Mutating a minibinder against a bacterial CBS domain-containing protein

The target, a CBS domain-containing protein from the Terrabacteria group: MLTVADIMTPNVTTIASGATVAEAIDLMQQRQIRALLVEHRSQDMPFGMVTERDIVYTVVARGHNPEKVLVQDIMRQPCISLAPHLTIQEASQVLSDTSMQRAPVVQDGRLLGVISVTDIFMRGISEPALSH

The starting binder: SNKKEAKKIRKLAKFLLKALEKLLKKVEDFKSDDKSEEYIIKKESIIRQLKQNIINVKAILRAMKNFDNKAILKTLKAIAKLIKKVLKELKKQ

Structure prediction before any mutation:
Amino acid sequence: MLTVADIMTPNVTTIASGATVAEAIDLMQQRQIRALLVEHRSQDMPFGMVTERDIVYTVVARGHNPEKVLVQDIMRQPCISLAPHLTIQEASQVLSDTSMQRAPVVQDGRLLGVISVTDIFMRGISEPALSH
Amino acid sequence: SNKKEAKKIRKLAKFLLKALEKLLKKVEDFKSDDKSEEYIIKKESIIRQLKQNIINVKAILRAMKNFDNKAILKTLKAIAKLIKKVLKELKKQ
Repeated sequence: MLTVADIMTPNVTTIASGATVAEAIDLMQQRQIRALLVEHRSQDMPFGMVTERDIVYTVVARGHNPEKVLVQDIMRQPCISLAPHLTIQEASQVLSDTSMQRAPVVQDGRLLGVISVTDIFMRGISEPALSH
Repeated sequence: SNKKEAKKIRKLAKFLLKALEKLLKKVEDFKSDDKSEEYIIKKESIIRQLKQNIINVKAILRAMKNFDNKAILKTLKAIAKLIKKVLKELKKQ
């Protein structure tokens, strides 16, 4: 049975909460990624998250200057995390219930990766298999 | 026991849900003469975060078994801190 750990994206890019949205845009474009996790100084705090959609809707559509807006001003905080052992159905239910397209995967306080709707669609749904 | 811990978590989540809903209404109804871009962005961000966390807490209450109890507690603690921060911001206004 497939789990979150089996299909998640293990490489995660982070950004400081005090970075500008302009810096977030540059990083996301350079790395060709759609979301950044936002770090806290304390390991006791959940990660935040900022996405390309958040930036477009809250900054670009509103005509705000991305050099004058901080990541902490637009990020989702806290961001609900998923355990790596969840089944794909369980993870999909959480994403659906929270209206999130992606969530961090955390075990024992360690960030393991990010699971997204794209990961589930591309890697969590059964492909036609060769029959024996 | 895990049943007692789950009951305590559920009670805290219900308390925070009510607090979030009351605070959202308070922020949405807040009147200010400040027309600056900084104020508008901050108010919009607070409303967005309160709305998302109302959704998050409802999701936790709907299906706690989909979450780890330690992760839920971390999230609820962070939501409590968000509520406190927003209350501080309202007092500054």

All structures and binding effects here are computed rather than measured, and the predictions may be mistaken.

What does threonine do in place of Ile55, a residue on the binder's second helix that rests against the target's Thr98?

Result: The design is level by the score with the start, which remains the reference. Threonine still reaches Thr98, so a smaller, more polar side chain seems tolerable here.

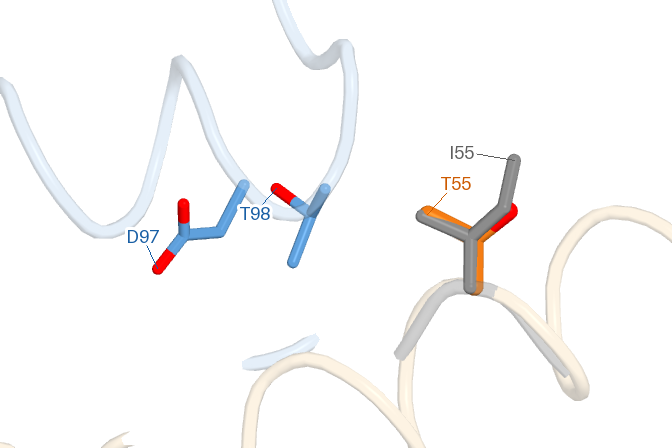
Threonine in place of Ile55 near the target's Asp97 and Thr98, with the old side chain gray, the new orange and target residues blue. Each close-up shows one of several predicted models, with close polar atoms joined by dashes; some don't hold up in repeat predictions, and the text doesn't count them.

What about lysine in place of Ile41, which lies on the same helix against the target's His64 and Val69?

Result: This mutant is inferior by the score. Lysine keeps only the His64 contact, and its charge probably suits this partly nonpolar patch poorly.

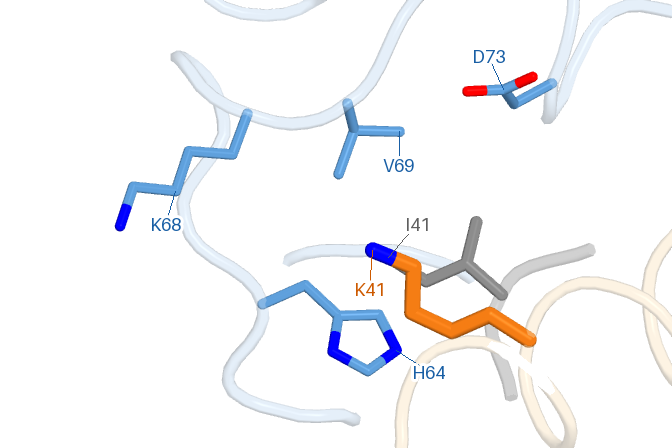
Lysine in place of Ile41, with the target's His64, Lys68, Val69 and Asp73.

The next round puts leucine in place of Ser45, which hydrogen-bonds to the target's Asp73 backbone, and histidine in place of Ala59, which touches its Asp97. How do they fare?

Result: By the score, the pair is inferior. Leucine trades the hydrogen bond for packing, while histidine bonds to Asp97 and reaches the target's Val94 and Thr98. The added contacts do not explain the decline.

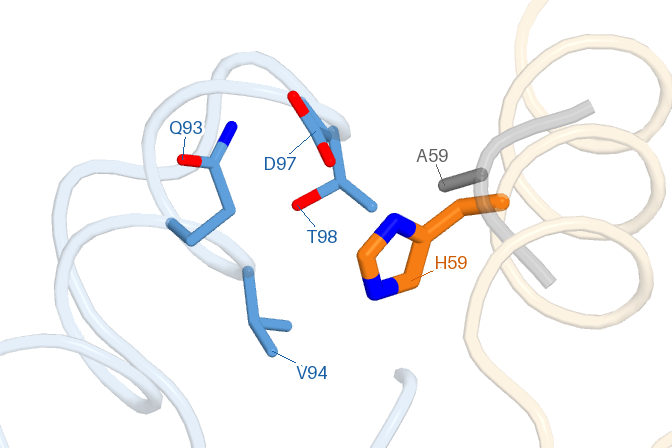
Histidine in place of Ala59, with the target's Gln93, Val94, Asp97 and Thr98.

How does valine fare in place of Glu37, which hydrogen-bonds to the target's His64 and Asn65 backbone?

Result: The score is essentially unchanged. Valine lies against His64 without either bond, suggesting that those bonds add little.

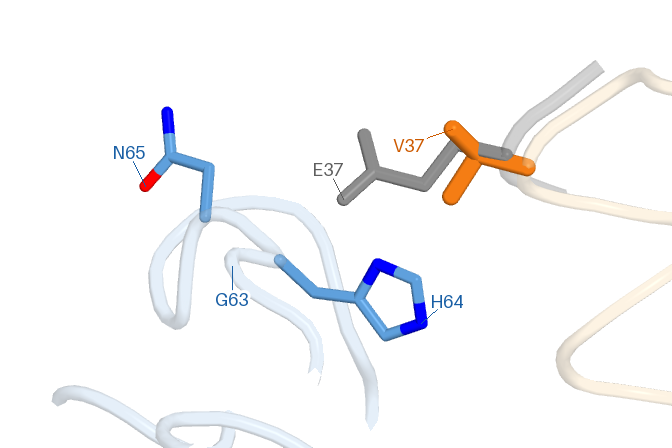
Valine in place of Glu37, with the target's Gly63, His64 and Asn65.

What follows from phenylalanine in place of Ser45 and tyrosine in place of Ile55, residues that meet the target's Asp73 backbone and Thr98 respectively?

Result: The design ties with the reference by the score. Phenylalanine covers the target's Asp73 and Ile74, and tyrosine its Thr98 and Ser99. Both rings apparently fit, for no net benefit.

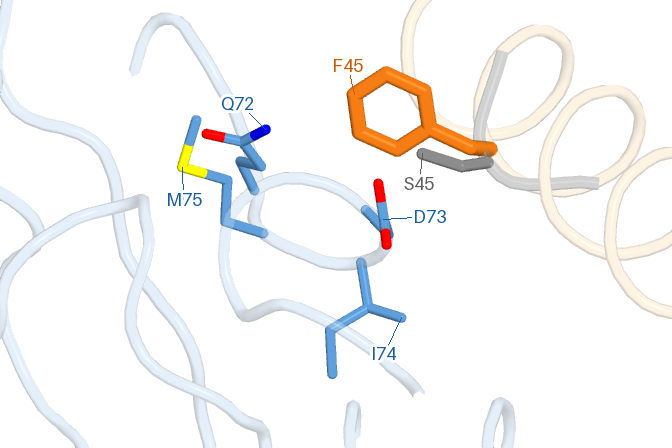
Phenylalanine in place of Ser45, with the target's Gln72 through Met75.

Asn56, Ala59 and the third helix's Ile79 touch the target's Ile80, Asp97 and Pro78 respectively. What happens with alanine in place of Asn56, arginine in place of Ala59 and leucine in place of Ile79?

Result: The trio is far inferior by the score. Alanine loses Ile80, arginine meets Asp97 without a salt bridge, and leucine keeps Pro78. Lost packing or crowding could be responsible.

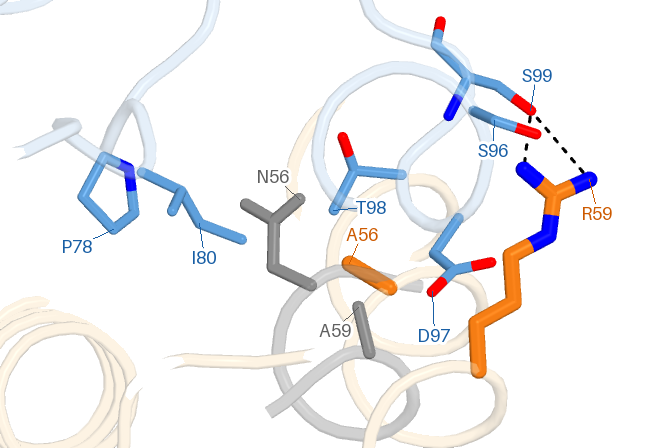
Arginine in place of Ala59 and alanine in place of Asn56, with the target's Pro78, Ile80 and Ser96 through Ser99.

Consider tyrosine in place of Asn53, which hydrogen-bonds to the target's Gln77 backbone, with lysine in place of the binder's Arg62, which forms a salt bridge to the target's Asp97. What is the effect?

Result: The combination is inferior by the score. Both interactions survive, but tyrosine also presses on the target's Pro78, which the binder's Ala78 stops touching. The ring may disturb nearby packing.

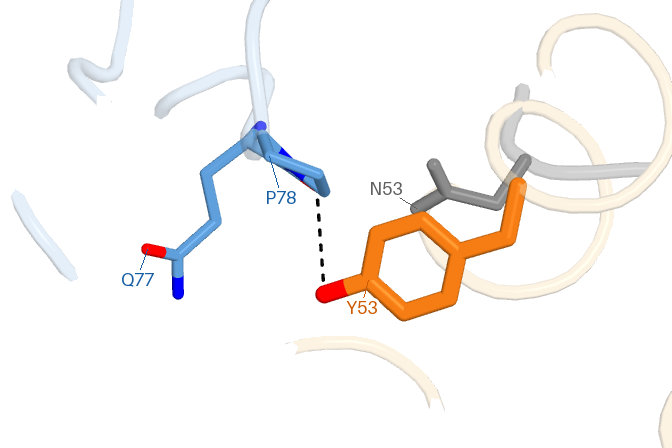
Tyrosine in place of Asn53, with the target's Gln77 and Pro78.

What comes of histidine in place of Lys74, which reaches from the third helix to the target's Gln43 backbone and Asp44?

Result: The score hardly moves. Histidine rests on the target's Pro46 instead, so the original contacts seem replaceable.

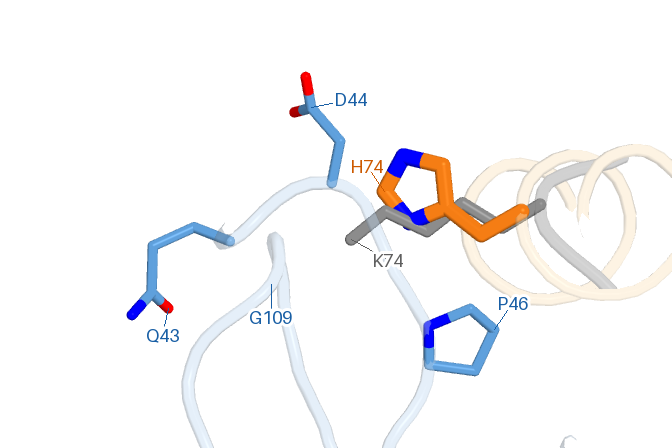
Histidine in place of Lys74, with the target's Gln43, Asp44, Pro46 and Gly109.

And leucine in place of Asn66, a loop residue that only grazes the target's Leu86, Glu90, Gln93 and Val94?

Result: This design is far superior by the score and becomes the reference. Leucine settles against Glu90, Gln93 and Val94. A nonpolar side chain probably covers the carbon-rich parts of this target helix without the cost of stripping water from an amide.

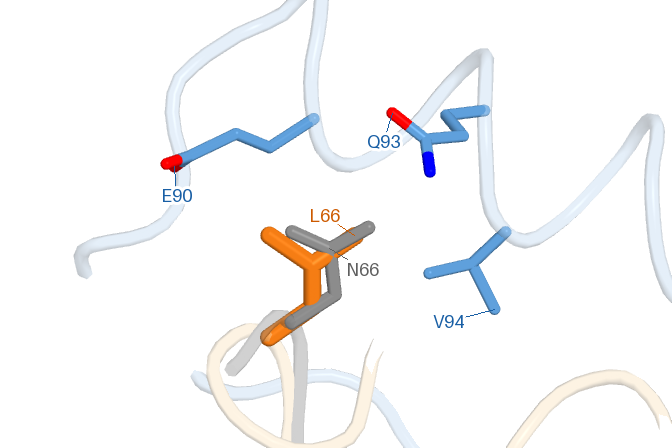
Leucine in place of Asn66, with the target's Glu90, Gln93 and Val94.

Gln49 brushes the target's Gln72, Met75 and Gln77, while Thr75 rests on its Pro78. What do asparagine in place of Gln49 and isoleucine in place of Thr75 bring?

Result: Superior by the score, the pair is carried forward. The shorter amide hydrogen-bonds to the target's Met75 and Gln77 backbone and touches its Arg76, while isoleucine spans its Pro46 and Pro78. Either better bonding geometry or wider nonpolar cover could account for the gain.

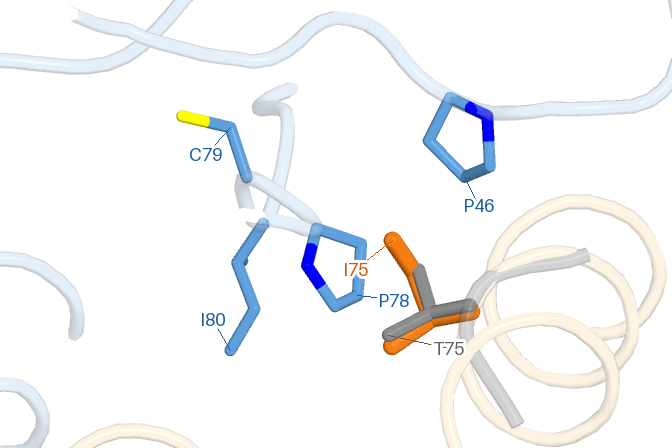
Isoleucine in place of Thr75, with the target's Pro46, Pro78, Cys79 and Ile80.

Leu66 lies on the target's Glu90, Gln93 and Val94, Ile79 on its Pro78, and Lys81 just beside its Met45. What about serine in place of Leu66, phenylalanine in place of Ile79 and serine in place of Lys81?

Result: By the score, this is far inferior. Ser66 scarcely reaches the target, Ser81 remains marginal, and Phe79 keeps Pro78 while the binder's Ile75 leaves both target prolines. Losing leucine is a likely contributor, though it is not isolated here.

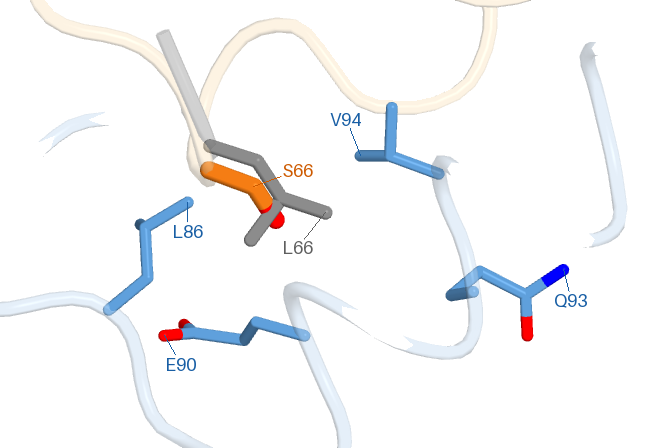
Serine in place of Leu66, with the target's Leu86, Glu90, Gln93 and Val94.

Ser45 and Asn49 bond to the target's backbone, and Ala59 touches its Asp97. How does the binder fare with alanine in place of Ser45, glutamine in place of Asn49 and histidine in place of Ala59?

Result: It is far inferior by the score. The backbone bonds from both positions disappear, plausibly at a cost. Histidine again bonds to Asp97, but the binder's Leu66 loses some packing.

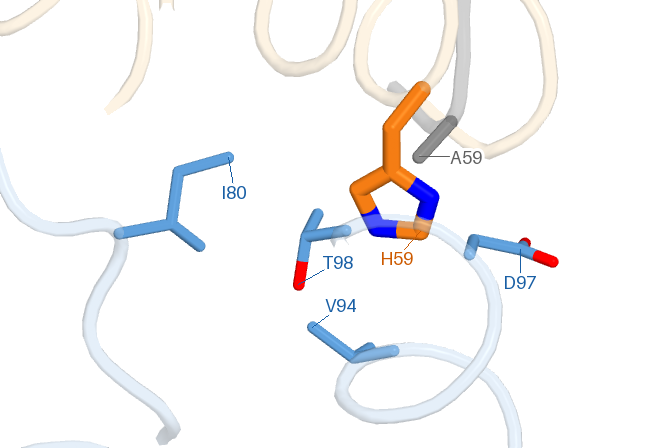
Histidine in place of Ala59, with the target's Ile80, Val94, Asp97 and Thr98.

Ile46 has no lasting target contact, Ile55 touches the target's Thr98, and the binder's Arg62 pairs with its Asp97. What follows from alanine in place of Ile46, leucine in place of Ile55 and lysine in place of Arg62?

Result: The design is superior by the score, and all three mutations enter the reference. Each position keeps its former role, and the binder gains contacts with the target's Asp44, Met45 and Pro78 while Leu66 retains only Glu90. The contacts offer no clear explanation.

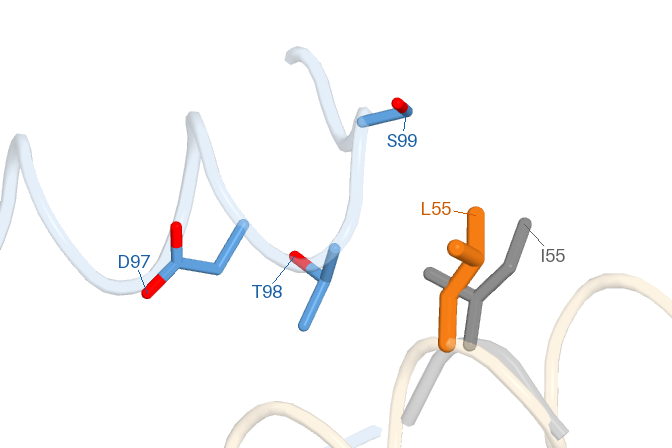
Leucine in place of Ile55, with the target's Asp97, Thr98 and Ser99.

What does tyrosine do in place of Asn49, which bonds to the target's Met75 and Gln77 backbone?

Result: The mutant is inferior by the score. Tyrosine gives up both bonds for one to the target's Gln72 backbone, suggesting that asparagine's short reach and amide group fit this loop better.

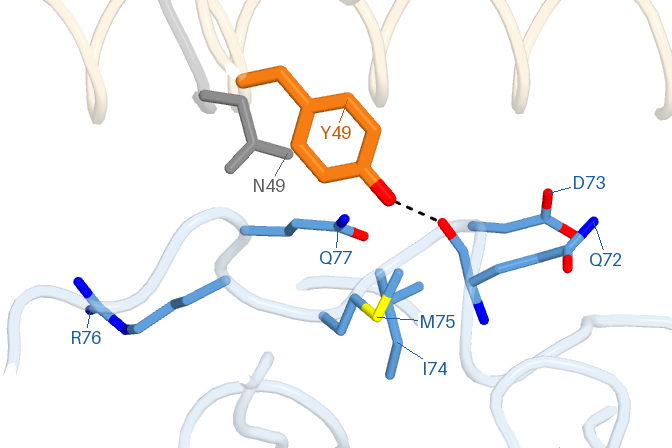
Tyrosine in place of Asn49, with the target's Gln72 through Gln77.

What about arginine back in place of Lys62, the binder's salt-bridge partner for the target's Asp97?

Result: The two are comparable by the score, so lysine stays. Arginine keeps the bridge, implying that the earlier three-mutation gain owes more to position 46 or 55.

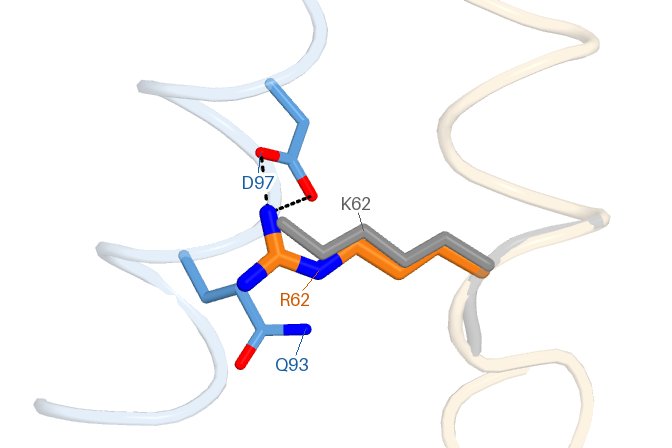
Arginine in place of Lys62, with the target's Gln93 and Asp97.

Ile41 now touches the target's His64, Val69 and Asp73, Asn49 bonds to its backbone, and Ala59 skims its Asp97 and Thr98. What comes of glutamine in place of Ile41, valine in place of Asn49 and lysine in place of Ala59?

Result: The score rates this far inferior. Glutamine keeps only His64, and valine's side chain cannot hydrogen-bond. Lysine's new salt bridge to Asp97 apparently cannot compensate, and its bulk may itself be unhelpful.

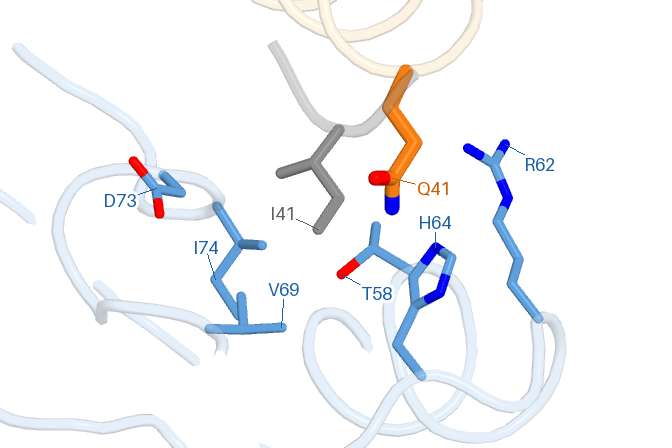
Glutamine in place of Ile41, with the target's Thr58, Arg62, His64, Val69, Asp73 and Ile74.

Arg48 meets the target's Thr58 and Ile74 backbone, and Ile75 spans its Pro46 and Pro78. How do glutamine in place of Arg48 and leucine in place of Ile75 fare?

Result: They leave the score about even. Glutamine makes no lasting contact, and leucine covers the target's Pro78 and Ile80. Arg48 may be dispensable, unless the effects cancel.

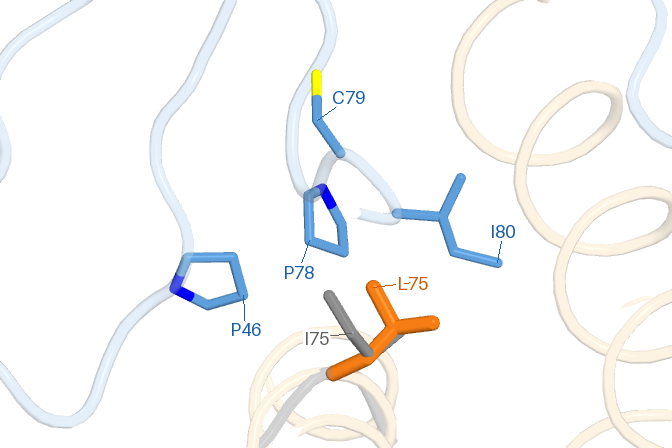
Leucine in place of Ile75, with the target's Pro46, Pro78, Cys79 and Ile80.

What happens with valine in place of Ile41, which lies on the target's His64, Val69 and Asp73, and arginine in place of Lys62, which pairs with its Asp97?

Result: By the score, little changes. The salt bridge persists. Valine loses Val69, as lysine and glutamine did, so nonpolar character seems to matter more than that contact.

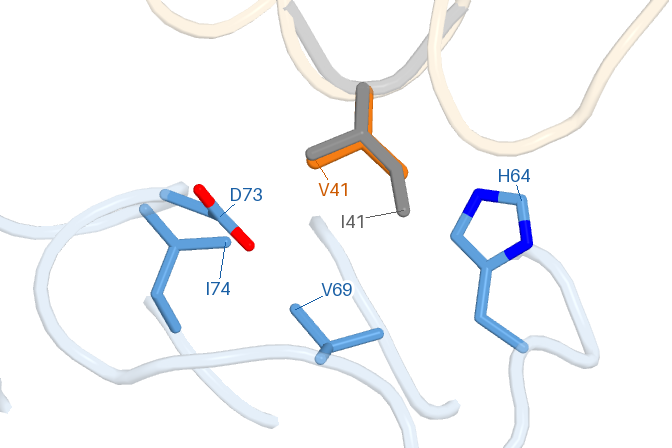
Valine in place of Ile41, with the target's His64, Val69, Asp73 and Ile74.

Lys62 pairs with the target's Asp97, the loop's Phe67 covers its Ile80 and Val94, and Ala78 touches its Pro46 and Pro78. What about isoleucine in place of Lys62, tryptophan in place of Phe67 and glycine in place of Ala78?

Result: This design is on a par with the reference by the score and is not kept. Isoleucine and glycine largely lose contact, while tryptophan retains the packing and bonds to the target's Ser81 backbone. Gains and losses may balance.

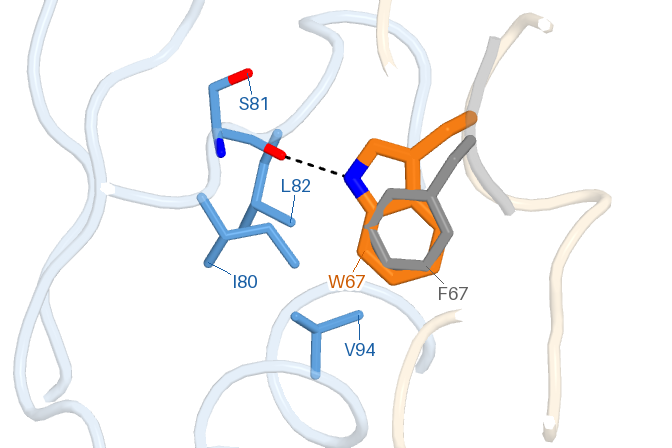
Tryptophan in place of Phe67, with the target's Ile80, Ser81, Leu82 and Val94.

The best design, far superior to the start by the score and with a confidently predicted interface, carries Ala46, Asn49, Leu55, Lys62, Leu66 and Ile75: SNKKEAKKIRKLAKFLLKALEKLLKKVEDFKSDDKSEEYIIKKESAIRNLKQNILNVKAILKAMKLFDNKAILKILKAIAKLIKKVLKELKKQ

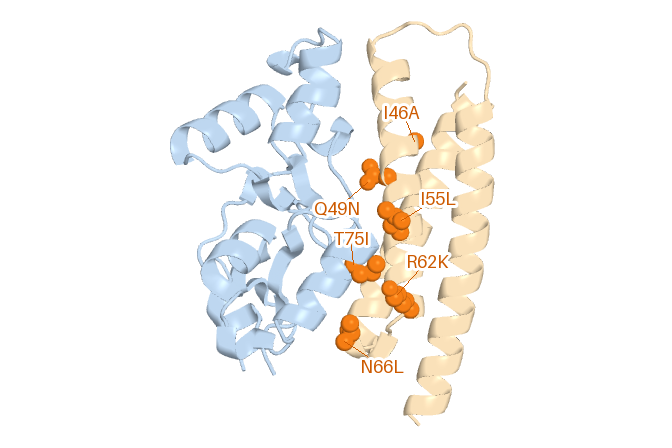
The final complex, with the target pale blue, the binder pale orange and the mutated side chains as orange spheres.

What does this target want from a binder? The predictions favor nonpolar side chains at three sites: leucine at binder position 66 beside an aromatic at 67, facing the target's Glu90, Val94 and Ile80; isoleucine or valine at 41, against its His64; and isoleucine or leucine at 75, on its Pro78. Between them, they favor short polar residues, especially Asn49 and probably Asn53, that hydrogen-bond to the target's backbone at Met75 and Gln77. Binder positions 37, 55, 62 and 74 appear tolerant.

The predictions disfavor lysine at 41 and tyrosine at 49. Every design that enlarges Ala59 or replaces Ile79 is also inferior by the score, though always alongside other mutations. Extra contacts or a new salt bridge do not by themselves ensure better predicted binding.